Side-chain changes in a nanobody against a GreA/GreB domain protein

A helical glutamate, its charge set beside a stretch of hydrophobic side chains, marks this site on the transcription elongation factor GreA/GreB C-terminal domain-containing protein of Pararcticibacter amylolyticus. The binder is a nanobody, numbered sequentially along its chain.

Target sequence: MVRETRLILTETDFRLLTEFLMEDLHMPVYNRKKLQWKLKTARIVDKEWLPLNVVTTNSNVLVLNTTKNQTFTVHIVSPEDYDGSSHQILVSDPLAVALLGYSRGEDVECELPSGINRLKVLSVCQLSTGEVLV

Starting nanobody: EVQLVESGGGLVQAGGSLRLSCAASGFTVSNAYMTWYRQAPGKEREWVAAIFSDGGTLYADSVKGRFTISRDNSKNTVYLQMNSLKPEDTAVYYCNVMYFDDSDNLKGYWGQGTQVTVSS

A model of the two together, with the target as the first chain:
């Protein structure tokens, strides 16, 4: 489960995650430690150089929760892009925070109200973003 | 105590060059995420360039190819070399740092800013 390959974040996602880490003092200890590790170790890249299979803000992600044996899709969006669609989650959502920076095929562990859940990233579809955010 | 002191701003003709410095104390720049931001009158502060603890660099599209961020660890200083300056580069430039302290707490600090004015 320990990986040697660094997670990959856009500069924008890195900045958002640092804000969440600094501002949310009530984040579960497990999630806080995972986020600290992500921010200390991730490779930070310009959005144009982000590999296509990496979870980022403004992407559709197909996820398998192996703890609950459930598959679901989420749209990770910034507040500016939120329109109430049933699959959208804000980038501040604990699930989004856990998934950012991981690639297709990777396992992610996250504390949810039900306890520690193991998630597998099954697919990532990064959406075109240039016209909406700048 | 953490301090960031920007310098090197001033008035310059379009097409000219300036080098901004951000001298740091109270932490080591080689272990930090150092960023330059700028804010023009009436506009929101915008990200310009960053240098990471591993030495990687990133630039905003508006400055790519013209600006270079660099670091001198022996002087604990980060630089922004600005070439081919345009009137739209006129702004107050701010240095920002984020780093993890010995207890893994994320810390962030801003400098006071330095004015850059590019005349046509």
């Amino acid at each position: 489960m320990v990986r040697e390959t660094r997670l990959i974040l856009t500069e924008t996602d890195f900045r958002l995650l640092t804000e969440f880490l600094m501002e949310d003092l009530h984040m579960p200890v497990y999630n806080r430690k995972k986020l600290q590790w992500k921010l200390k170790t991730a490779r930070i890249v310009d959005k144009e150089w982000l590999p296509l299979n990496v979870v980022t803000t403004n992407s559709n992600v197909l996820v398998l929760n192996t703890t609950k044996n459930q598959t679901f899709t989420v749209h990770i969006v910034s507040p500016e892009d939120y329109d109430g669609s049933s699959h959208q989650i804000l980038v501040s959502d604990p699930l989004a925070v856990a998934l950012l920076g991981y690639s297709r095929g990777e396992d992610v562990e996250c504390e949810l109200p039900s306890g520690i859940n193991r998630l597998k990233v099954l697919s990532v579809c990064q959406l075109s973003t240039g016209e909406v955010l700048v | 105590e953490v301090q960031l002191v920007e310098s090197g701003g001033g008035l310059v003709q379009a097409g000219g060059s300036l080098r901004l410095s951000c001298a740091a104390s109270g932490f080591t720049v080689s272990n930090a995420y150092m960023t330059w931001y700028r804010q023009a009158p009436g506009k929101e502060r915008e990200w310009v360039a960053a240098i990471f603890s591993d030495g990687g660099t990133l630039y905003a599209d508006s400055v790519k190819g013209r600006f270079t961020i660099s670091r001198d660890n022996s002087k604990n200083t980060v630089y922004l070399q600005m070439n081919s300056l345009k009137p739209e580069d006129t702004a107050v430039y701010y240095c920002n740092v984020m780093y993890f302290d010995d207890s893994d707490n994320l810390k962030g600090y801003w400098g006071q800013g330095t004015q850059v004015t590019v005349s046509s």

All structures and effects described here come from computation, with no experiment behind them.

At the start, binder Y33 and W47 hydrogen-bond to that glutamate, target E11. In CDR2, F52 and L58 lie against the target strand around I44, while M98, F100 and L106 of CDR3 cover a helical surface. Binder D54, K64 and D104 form salt bridges with target R6, D46 and K40, respectively. Each mutant is made from the working design, the best so far, and compared with it.

What does Y33M in CDR1 do? The mutant scores far below the starting design and has no reliable pose. Tyrosine hydrogen-bonds to target E11 and rests on F14, and methionine probably cannot replace its hydroxyl and ring.

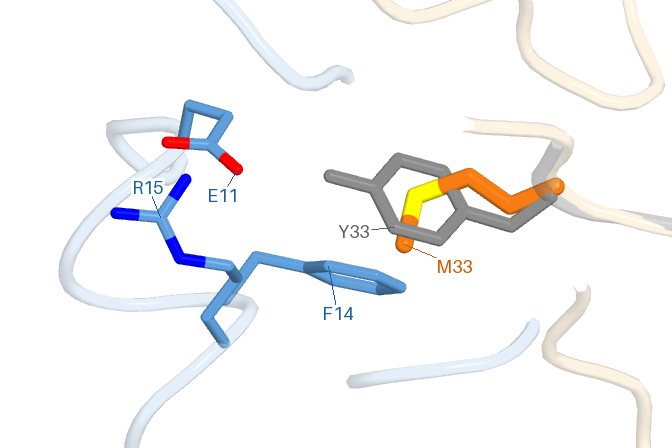
Y33M overlaid on the earlier pose, with the old side chain gray, the new one orange, and target E11, F14 and R15 blue. The close-ups each come from a single predicted structure, whose polar contacts are dashed; the description keeps to bonds found in a majority of the models.

How does D54E in CDR2 fare? It underperforms badly in silico. Aspartate pairs with target R6, and although glutamate keeps the charge, no convincing complex emerges. The extra length may suit the loop poorly, but the contacts do not settle this.

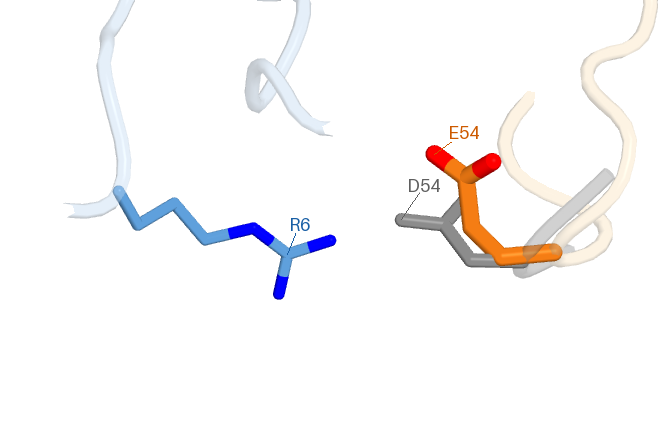
D54E beside target R6.

What follows from D54K with L106R? This pair scores far below the working design, its placement uncertain. Lysine would bring a like charge to target R6, and arginine would put a charge where leucine covers target T18, L21 and M22. Either could be responsible.

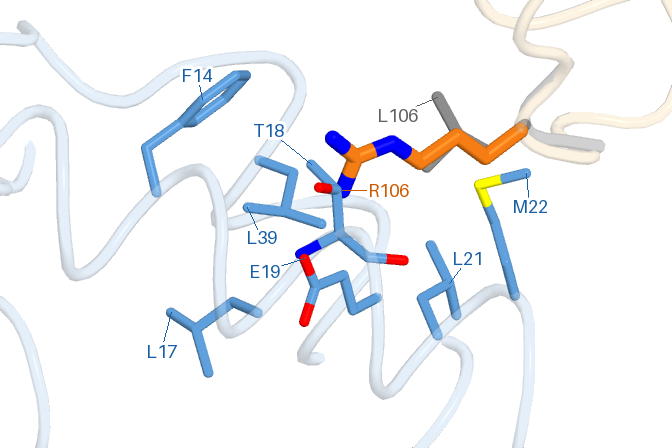
L106R on the earlier pose, with target F14, L17, T18, E19, L21, M22 and L39.

How do L58F, F100Y and L106N do together? They underperform heavily in silico and yield no dependable pose. All three original residues lie against the target. Added polarity at binder positions 100 and 106 may sit poorly by target L21, though no change is isolated.

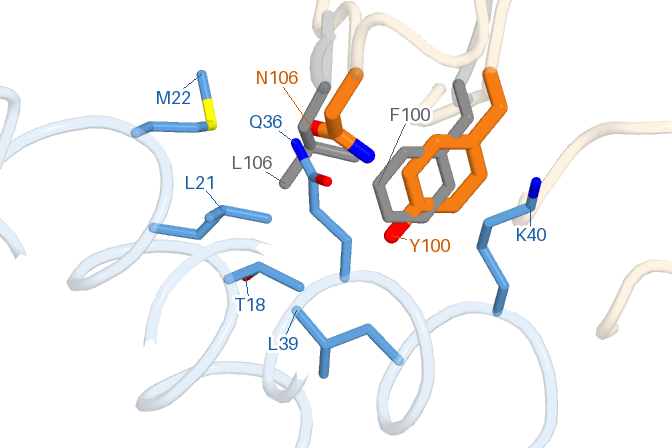
F100Y and L106N on the earlier pose, with target T18, L21, M22, Q36, L39 and K40.

Where does Y33Q place? It scores far below the working design and cannot be positioned with confidence. Glutamine can donate hydrogen bonds, so the result suggests that tyrosine's reach to target E11, or its ring against F14, also matters.

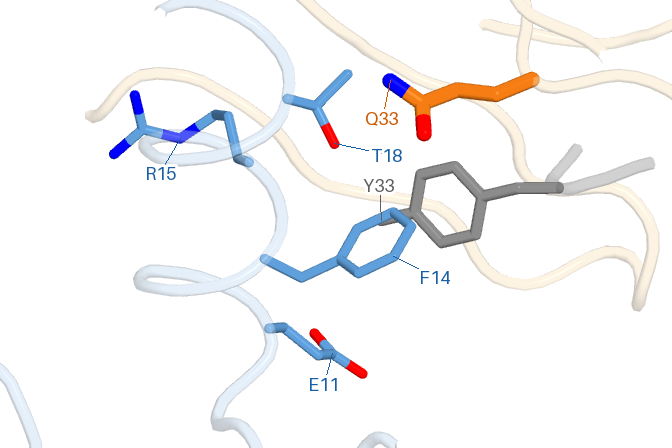
Y33Q with target E11, F14, R15 and T18.

What about Y33N with F100L? The mutant underperforms by a wide margin in silico, with no trustworthy pose. Each change removes a ring, one from target F14 and one from the surface of target L21, Q36, L39 and K40. The smaller replacements plausibly cover less.

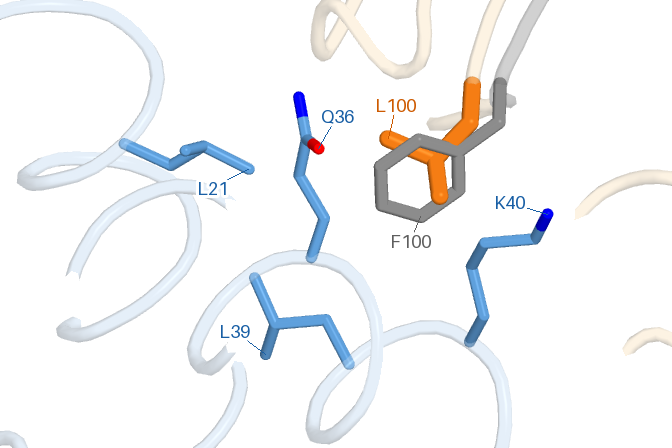
F100L on the earlier pose, with target L21, Q36, L39 and K40.

What comes of F52H with M98L? The pair outperforms the starting design in silico and becomes the working design. Binder residue 52 still touches target I44, and residue 98 still touches target T18, so the contacts leave the gain unexplained.

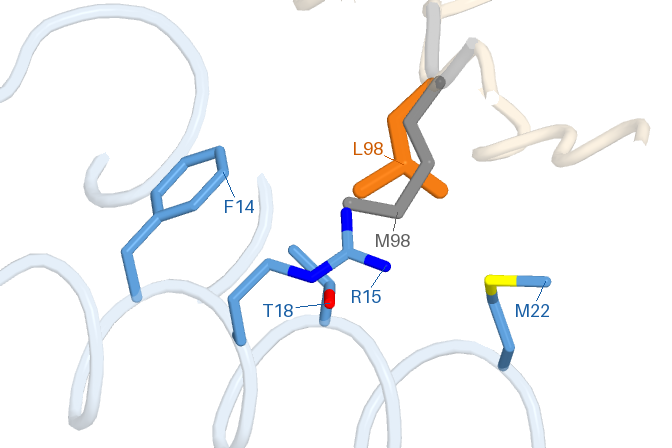
M98L with target F14, R15, T18 and M22.

How does Y99I in CDR3 compare? It scores above the working design and is kept. Neither side chain has a steady contact with the target, but other positions respond. Binder H52 gains a hydrogen bond to target E11 and contact with F14, binder L98 reaches target M22, and binder F100 leaves target L39. The benefit seems indirect, perhaps through the way CDR3 settles.

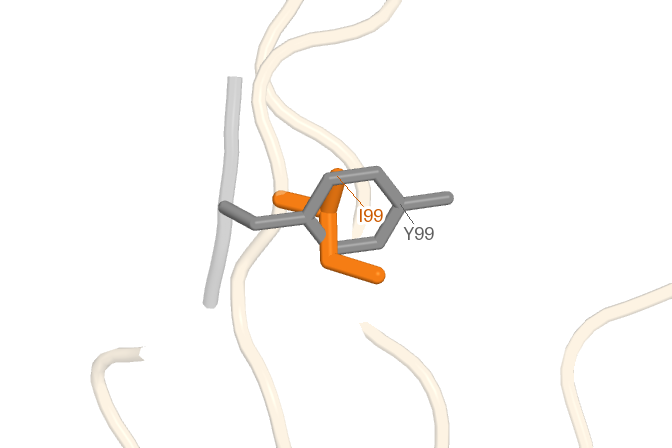
Y99I, with no target residue near enough to draw.

What is the effect of L58T, D104I and L106G? The mutant scores far below the working design, and its pose moves. Binder T58 keeps target E11 but loses I44, V45 and D46. Binder I104 retains the backbone hydrogen bond to target Q36 without the salt bridge to K40, and binder G106 only grazes target L21 and Q36. Binder K64 and L98 also part from target D46 and M22, respectively. Lost packing and lost charge pairing probably both contribute.

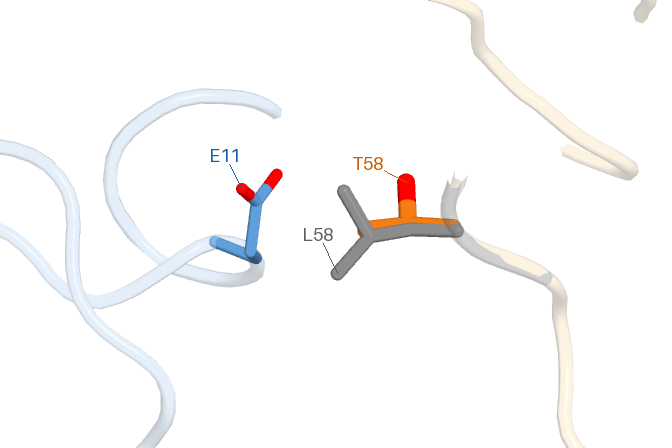
L58T by target E11, with the old binder overlaid on the new pose.

What happens with L106I alone? It underperforms sharply in silico. Isoleucine keeps target T18, L21 and M22 and adds L39, while binder F100 regains target L39 and binder N105 hydrogen-bonds to target Q36. However, binder H52, L98 and F100 lose target F14, M22 and L21, respectively. Branching nearer the backbone may disturb the surrounding fit more than the new contacts repay.

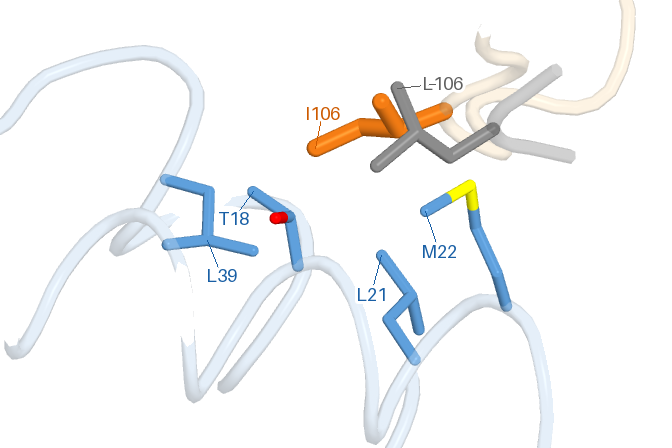
L106I with target T18, L21, M22 and L39.

How do L58A, F100M and D104N turn out? Together they score far below the working design. On the target, the alanine retains only E11, the methionine retains only K40, and the asparagine merely brushes K33 and Q36, with no salt bridge. The nanobody shifts and its Y33 loses the hydrogen bond to target E11. New contacts, such as binder W110 on target M22, apparently do not compensate.

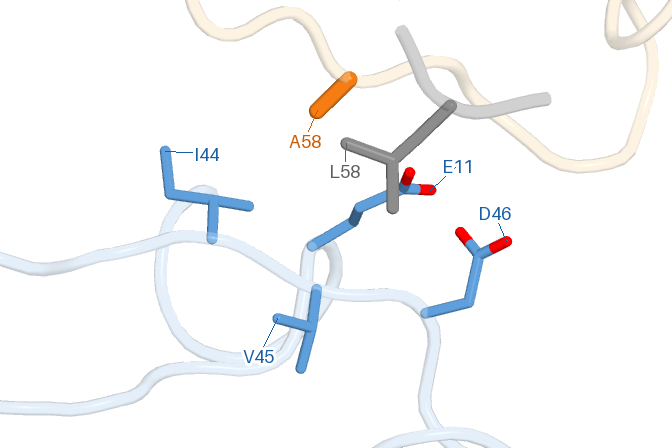
L58A with target E11, I44, V45 and D46.

What do A32S, L58F and K107R bring? This mutant outperforms the working design in silico, and all three changes carry forward. Binder F58 covers target E11, I44, V45 and D46 as leucine does, possibly more fully. Binder residue 32 still lacks a steady contact, residue 107 still skims target M22, and binder K64 loses its salt bridge to target D46. No single change can take the credit, but the earlier mutant containing L58F may well have suffered from its other changes.

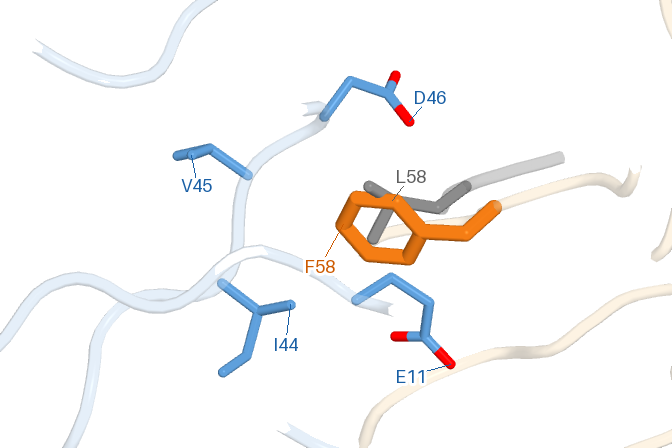
L58F with target E11, I44, V45 and D46.

What if H52F, F58L and L98M restore three starting residues? The result scores far below the working design, in an altered pose. Binder F52 cannot make histidine's hydrogen bond to target E11, and binder Y33 loses its own. Binder L58 slips off target I44, V45 and D46, and binder M98 leaves target T18. The replaced residues appear to help hold the orientation as a group.

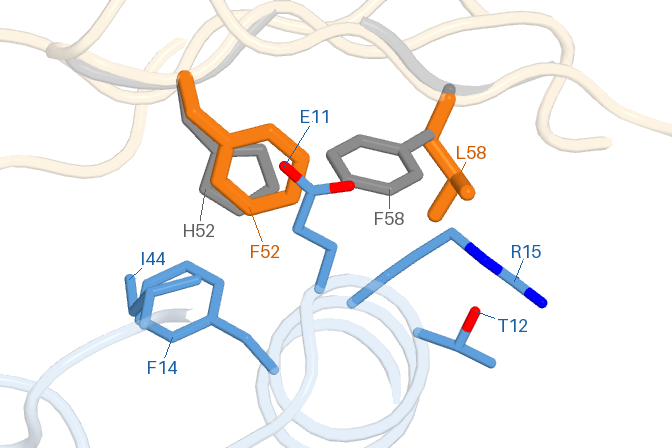
F58L and H52F with target E11, T12, F14, R15 and I44, the old binder overlaid on the new pose.

How does F58S with L106R perform? It underperforms greatly in silico, and the pose is unresolved. Serine offers little surface to the target strand that phenylalanine covers, and arginine again brings charge toward target L21 and M22, so both patches probably suffer.

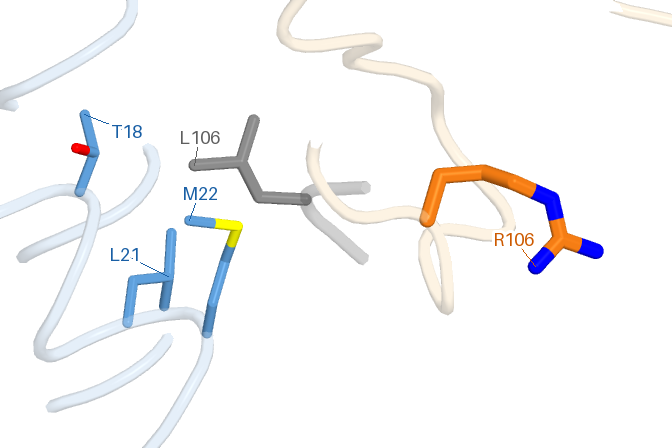
L106R on the earlier pose, with target T18, L21 and M22.

And F58I with F100P? The mutant scores far below the working design, without a credible pose. One ring is lost from the target strand and another from target L21, Q36 and K40. Proline may also distort CDR3 by restricting its backbone.

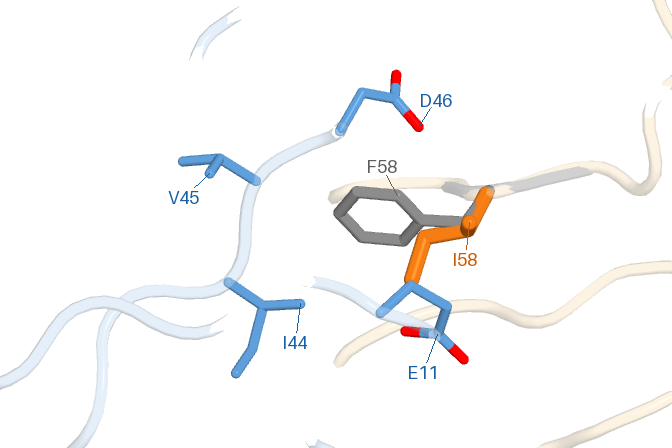
F58I on the earlier pose, with target E11, I44, V45 and D46.

Where do L98V and G108L lead? They underperform markedly in silico, by a large margin. The shorter V98 keeps target T18 but loses M22, which binder L108 now contacts more fully than glycine does. Binder F100 also loses target L21, hinting that the redistributed bulk unsettles CDR3.

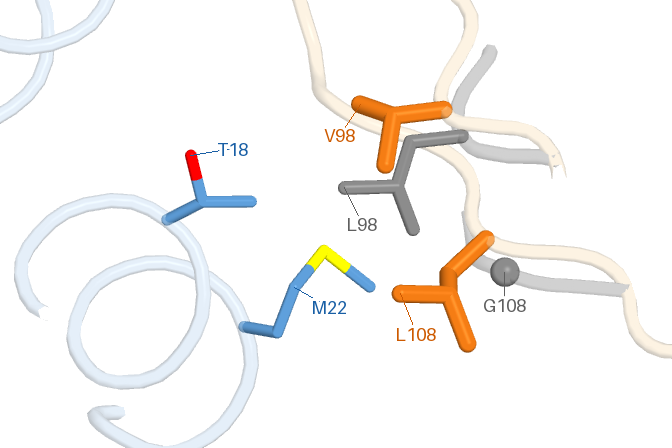
L98V and G108L with target T18 and M22.

What does D104K do? It scores below the working design. The backbone hydrogen bond to target Q36 survives, but the salt bridge to K40 goes, and binder F100 loses target L21. Placing one lysine near another is a likely cause.

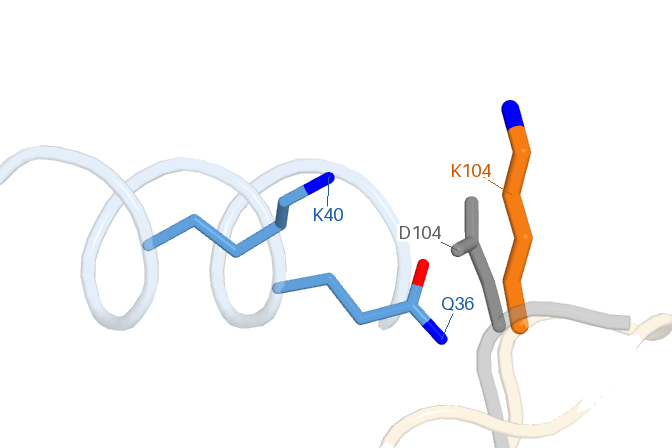
D104K with target Q36 and K40.

The best design overall carries A32S, F52H, L58F, M98L, Y99I and K107R. It scores far above the start, and its interface is predicted with confidence.

Final nanobody: EVQLVESGGGLVQAGGSLRLSCAASGFTVSNSYMTWYRQAPGKEREWVAAIHSDGGTFYADSVKGRFTISRDNSKNTVYLQMNSLKPEDTAVYYCNVLIFDDSDNLRGYWGQGTQVTVSS

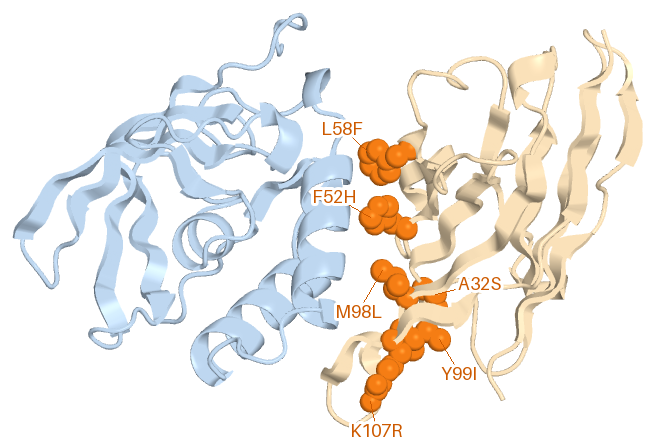
The final complex, with the target pale blue, the binder pale orange, and side chains that differ from the start as orange spheres.

The predictions favor a binder that meets target E11 and F14 with rings able to hydrogen-bond, here Y33 and H52, with W47 alongside. They favor a large hydrophobic residue, F58, over target I44, V45 and D46. In CDR3 they prefer leucines at 98 and 106 over the target's T18, L21 and M22 patch, phenylalanine at 100 against target L21, Q36 and K40, and aspartate at 104 opposite target K40. Isoleucine at binder position 99 seems to help indirectly.

They disfavor replacing binder Y33 with methionine or glutamine, reversing the charge at 104, and even swapping leucine for isoleucine at 106. Aspartate also looks best left at 54, although its salt bridge is not among the final contacts. Small residues at 58, nonaromatic ones at 100 and polar or charged ones at 106 all fare poorly too, though that evidence comes only from combined changes.